Student: The target is a bacterial acetolactate synthase small subunit.

Target sequence: MRRQALSLLVENNPGVTSRISGLFSRRGFNIDSFSSGVTADPRYTRITIVASGDEQVLEQIEKQLAKLEDVLDIKKLEPGLSVCRELIMIKIRALDTQRQAVMNVTEIFHGKIVDVTHDSMIIELIGTQDKLDKFIDLLSGYEILELARTGITGLTRGSDDVVMLD

Starting minibinder: SEYEEIIRMLLDLVASGGGIEQPEPEAKQLLLEAIDLIEEYVSPGDVEHVREIAELIRKLLKFNLTPETRSTAEEVLAMAEEFIRENQ

Predicted starting complex, target first:
């Protein structure tokens, strides 16, 4: 069982997201995360999907995605060959006496405190999924009130594999 | 891979050291730098990147660390040193 991040360049048409999610649903593929956003060219959207499975399942996911007419390009986002990042916001219950400890760990992880009340804090953190998961785990000693995450987005490094659409 | 495991254990080290309520200012700075290294991993320099990690940990071990943080630092250093030997 392993996780694979895929970057899809797709036509920015109604129904594309539904068609992709339907593919996963009908074939029983697991989606660990899904992010979507328009590219610099508004005709196209970049979707980042993290899926998990054995080698055969992951190969099948890629093959099935490639058959969709709206999908123009698929790249594997491999460690060391790609830049992948996610943003989280985590709201914790934290009293005045706990605030300095949260501030210290947040600073070390390069996070930002974006809200403080007498009994709560919201921390914003951007990074790799491992960094974010470790930070969440470190804060598990506090009551986590809400957690919001975007899912991974990413690009392969360099310019050698850029798809020229015009 | 062994490289990815080293990065994950370096994260464990930072988490352990970051939980110390009042780390010495220089030790805190080394933990900040460790996060920078974790986010800068690039395949074409991974042996050299691991050498930077090992040097950072050696500096950190000169400070007064909790037994847990010191134990984690020593484990990561041992993994880093073995990686360097295997890839030279």
């Amino acid at each position: 069982m392993r996780r694979q991040a895929l970057s899809l360049l797709v036509e920015n048409n109604p129904g594309v997201t539904s068609r992709i999610s339907g593919l996963f649903s009908r074939r029983g593929f697991n989606i660990d995360s899904f992010s979507s956003g328009v590219t610099a060219d508004p005709r196209y959207t970049r979707i980042t999907i993290v899926a998990s499975g054995d080698e055969q399942v992951l190969e099948q996911i890629e093959k099935q995605l490639a058959k969709l007419e709206d999908v123009l390009d698929i790249k594997k986002l491999e460690p060391g060959l790609s830049v992948c990042r996610e943003l989280i916001m985590i709201k914790i219950r934290a009293l005045d006496t706990q605030r300095q400890a949260v501030m210290n760990v947040t600073e070390i992880f390069h996070g930002k405190i974006v809200d403080v009340t007498h009994d709560s804090m919201i921390i914003e953190l951007i990074g790799t999924q491992d960094k974010l998961d470790k930070f969440i785990d470190l804060l598990s000693g506090y009551e986590i009130l809400e957690l919001a995450r975007t899912g991974i987005t990413g690009l392969t490094r360099g310019s050698d594999d850029v798809v020229m659409l015009d | 891979s062994e490289y990815e495991e080293i990065i994950r254990m370096l994260l464990d080290l930072v988490a352990s050291g970051g939980g110390i309520e009042q780390p010495e200012p220089e030790a805190k700075q080394l933990l900040l730098e460790a996060i920078d290294l974790i986010e800068e991993y690039v395949s074409p320099g991974d042996v050299e990147h691991v050498r930077e990690i090992a040097e950072l940990i050696r500096k950190l071990l000169k400070f007064n660390l909790t037994p847990e943080t010191r134990s984690t630092a020593e484990e990561v250093l041992a993994m880093a040193e073995e990686f360097i030997r295997e890839n030279q």

Tutor: All structures and outcomes here come from comparing computed predictions, and none is measured.

Student: What does A to V at binder position 15 do?

Tutor: A15 is in helix 1, with unknown contacts because the starting design has no reliable placement on the target. The variant ranks worse than the start, which remains our template. Its placement is also uncertain, though valine's branched side chain generally suits helices less well than alanine.

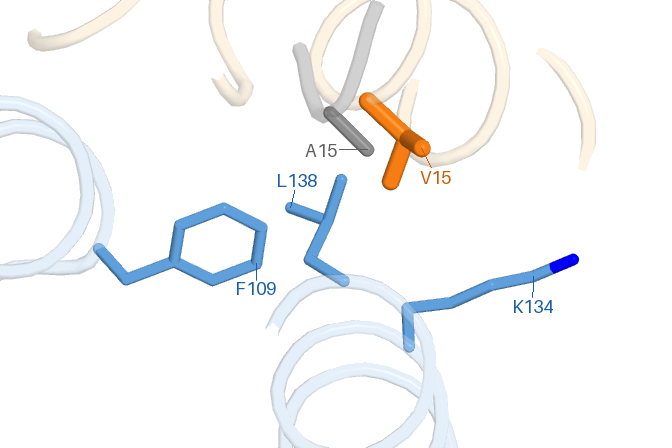
A to V at binder position 15 with target F109, K134 and L138, showing the old side chain in gray, the new in orange and target residues in blue. Only one of the repeated predictions is pictured each time, with dashes for its possible hydrogen bonds; the text follows the consensus of the predictions, so the two can differ.

Student: And K to L at position 28?

Tutor: K28, in helix 2, has no assignable partner in the template. Predicted affinity decreases. Leucine removes a positive charge, but without a dependable pose I cannot tie that to any contact.

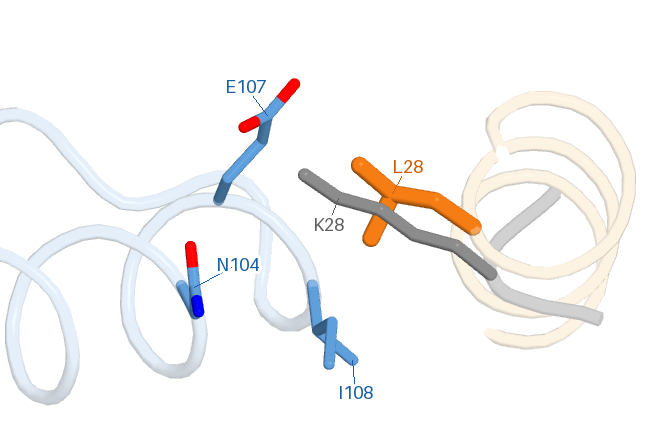
K to L at binder position 28, with target N104, E107 and I108.

Student: What about E to W at position 39?

Tutor: E39 is also in helix 2, its contacts unresolved. This variant scores below the template. A bulky aromatic ring replaces an acid, but the docking stays too uncertain to show why that matters.

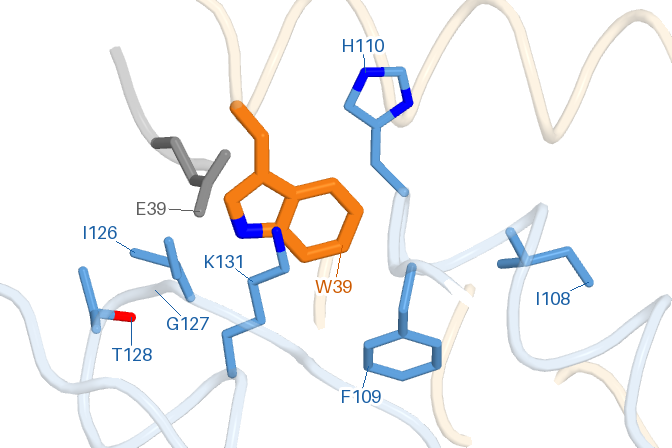
E to W at binder position 39, with target residues including F109, H110 and K131.

Student: How does A to M at position 15 fare?

Tutor: The partners of A15 are undefined, and the mutation ranks worse, again without a settled pose. Since valine and methionine both lose to alanine, this position may prefer a small side chain.

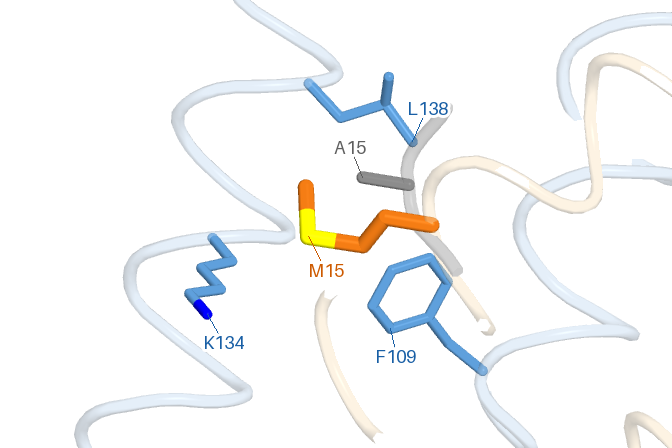
A to M at binder position 15, with target F109, K134 and L138.

Student: And E to W at position 4?

Tutor: E4 lies early in helix 1, with no established contacts. Predicted affinity decreases. The tryptophan has no trustworthy placement either, so the cause is unclear.

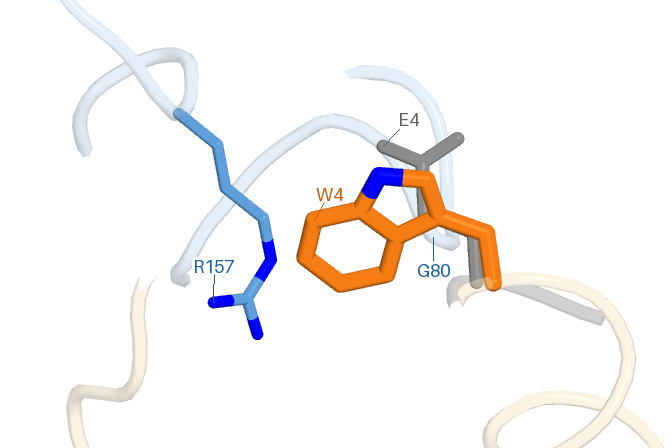
E to W at binder position 4, with target G80 and R157 and the old binder overlaid on the new pose.

Student: What happens with L to K at position 11?

Tutor: L11 is in helix 1, its target neighbours undetermined. The variant scores below the template and remains ambiguously docked. Losing a hydrophobic side chain may be the cost, though no contact confirms it.

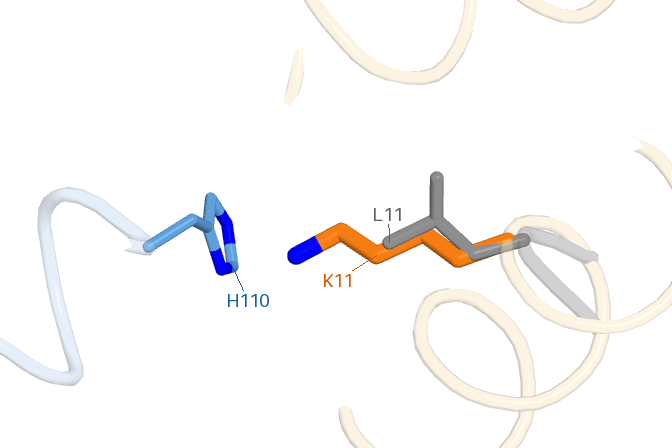
L to K at binder position 11, with target H110 and the old binder overlaid on the new pose.

Student: And D to E at position 36?

Tutor: D36 belongs to helix 2 and has no contacts I can trust. The ranking is essentially unchanged. Glutamate keeps the charge and adds a methylene, the pose stays unresolved, and the start remains the template.

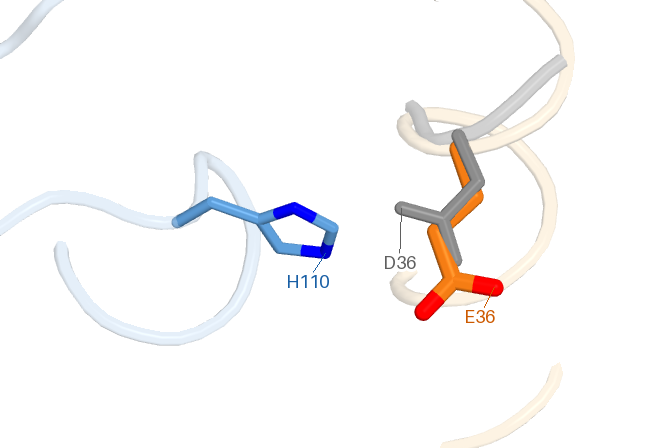
D to E at binder position 36, with target H110.

Student: What does I to M at position 35 do?

Tutor: I35 sits in helix 2, likewise without defined partners. Predicted affinity increases greatly, and this variant becomes the template. The binder now takes a credible pose, with M35 nestled against target F109, H110 and K131. Methionine is hydrophobic like isoleucine, but longer, unbranched and more flexible, so it probably fits better among the two rings and the lysine's hydrocarbon stem.

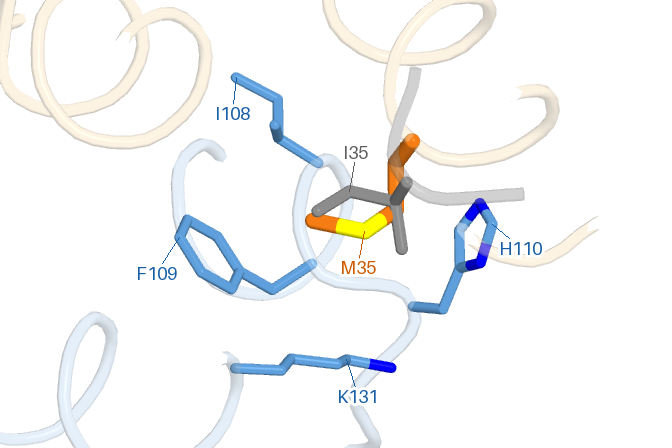
I to M at binder position 35, with target I108, F109, H110 and K131.

Student: With M35 in place, what about K to N at position 28?

Tutor: In this template, K28 hydrogen-bonds to target N104, forms a salt bridge with E107 and rests against I108. The variant ranks worse, so K28 stays. N28 only grazes I108 and loses the polar links. As leucine also scores below lysine in the starting design, both reach and positive charge seem useful here.

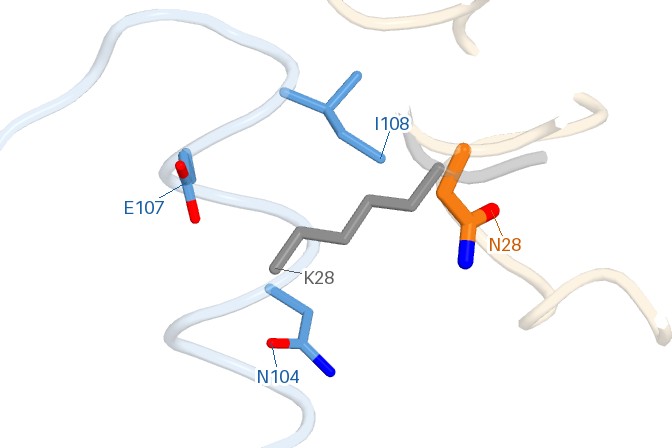
K to N at binder position 28, with target N104, E107 and I108.

Student: And L to F at position 11?

Tutor: L11 lies against target D130, K131 and K134. The variant scores far below the template. F11 touches the same residues, but binder M35 and E39 both lose their packing against target K131. The rigid ring probably disturbs the fit around that shared lysine. Together with the earlier lysine mutation, this suggests a preference for a moderately sized aliphatic side chain.

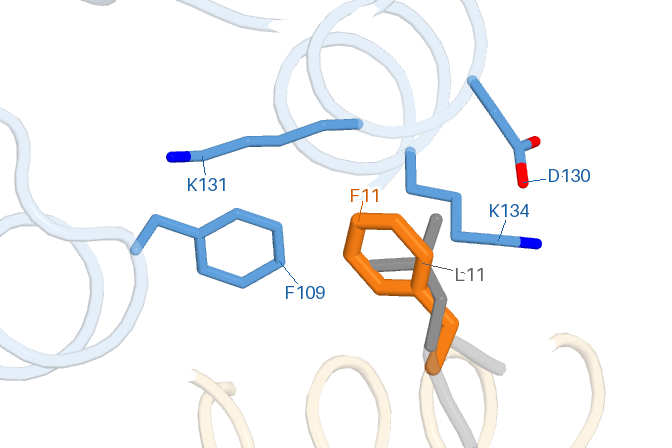
L to F at binder position 11, with target F109, D130, K131 and K134.

Student: How about E to S at position 39?

Tutor: E39 hydrogen-bonds to target H110 and lies along K131, forming a salt bridge with it. Predicted affinity decreases sharply, so E39 is kept. With serine, the binder can no longer be placed reliably. Serine is short and, like the earlier tryptophan, uncharged, which suggests that a long acidic side chain helps anchor this pose.

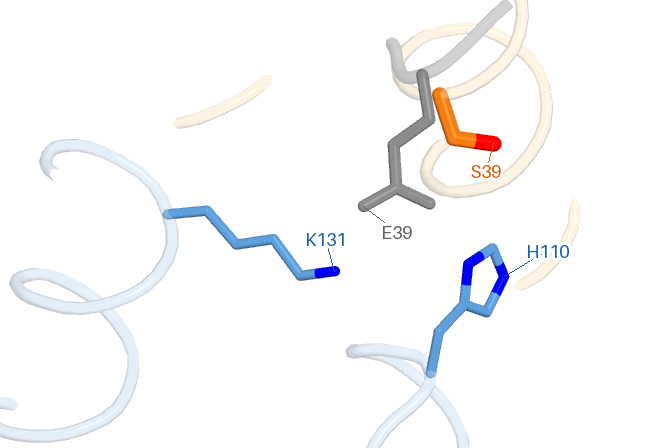
E to S at binder position 39, with target H110 and K131 and the variant overlaid on the template's pose.

Student: What does L to R at position 32 do?

Tutor: L32, in helix 2, leans on target E107 and I108. This variant scores above the template and replaces it. R32 keeps that packing and adds a hydrogen bond to the backbone of target E107, plus a backbone-mediated one with H110. Its long stem apparently stands in for leucine, while the added hydrogen bonding may account for the gain.

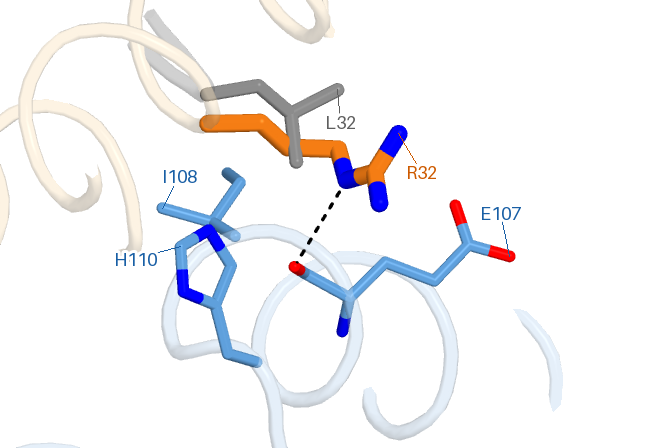
L to R at binder position 32, with target E107, I108 and H110.

Student: With M35 and R32 carried forward, what about R to D at position 8?

Tutor: R8, in helix 1, makes no persistent contact with the target. The variant ranks about level, and the template stands. D8 comes near the similarly negative target D130, while binder K28 gains packing against target E107. Any repulsion may be too weak to matter, or may be offset.

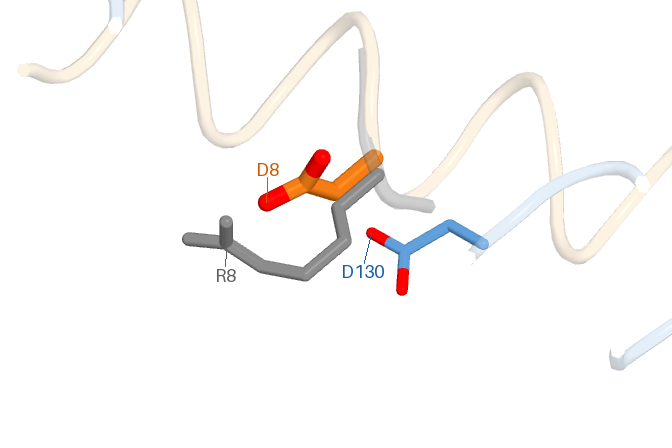
R to D at binder position 8, with target D130.

Student: And D to E at position 36 on this template?

Tutor: Here D36 touches target H110 and hydrogen-bonds to it. Predicted affinity holds roughly steady, so D36 stays. E36 keeps the packing without the hydrogen bond, and binder K28 picks up packing against target E107. That hydrogen bond therefore seems dispensable, and the two acids score alike in the starting design too.

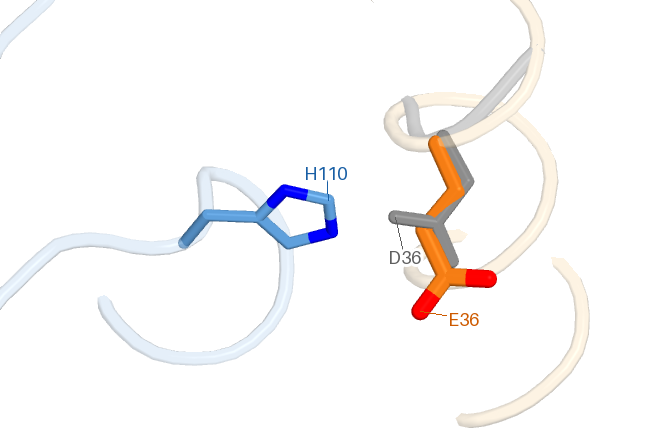
D to E at binder position 36, with target H110.

Student: What about D to E at position 12?

Tutor: D12, in helix 1, forms a salt bridge with target K134. The variant scores about the same, leaving the template as it is. E12 preserves the bridge, so charge probably matters more than length here. Elsewhere, binder R32 gains packing against target H110, and binder E21 loses a backbone hydrogen bond with target N104.

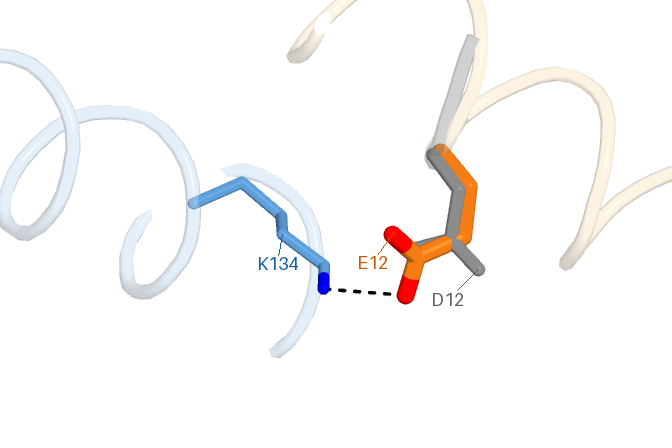
D to E at binder position 12, with target K134.

Student: Which design ranks best overall?

Tutor: The one combining I to M at position 35 with L to R at position 32. It ranks far better than the start, and its interface is confidently predicted.

Its sequence: SEYEEIIRMLLDLVASGGGIEQPEPEAKQLLREAMDLIEEYVSPGDVEHVREIAELIRKLLKFNLTPETRSTAEEVLAMAEEFIRENQ

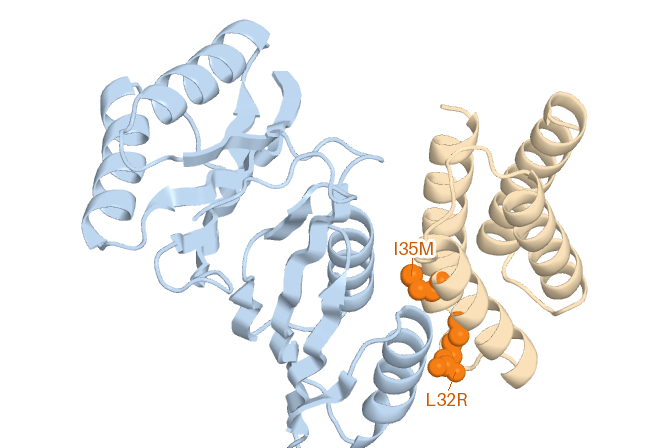
The whole final complex, with the target in pale blue, the binder in pale orange and the changed side chains, M35 and R32, as orange spheres.

Student: So what does this target want from a binder?

Tutor: The predictions favor helix 2 lying along the target from N104 to H110 and reaching K131. They favor flexible, hydrophobic methionine at binder position 35, against target F109, H110 and K131, and glutamate at 39 to engage H110 and K131. Long, positive side chains suit the stretch around target E107 and I108: lysine at 28 for its salt bridge, and arginine at 32 for packing combined with hydrogen bonding.

On helix 1, they favor leucine at 11 and accept either acid at 12, opposite target K134. Alanine is preferred at 15, though that evidence comes from uncertain poses. Binder V14, L31 and Y41 add packing against target F109, I108 and R157, respectively, but no variant tests them. Positions 8 and 36 tolerate the mutations tried.

The predictions argue against an aromatic ring or a lysine at 11, larger residues at 15, isoleucine at 35, and giving up the long, charged side chains at 28 and 39. The steepest predicted losses come from mutations beside target K131, so preserve the way binder L11, M35 and E39 fit around it.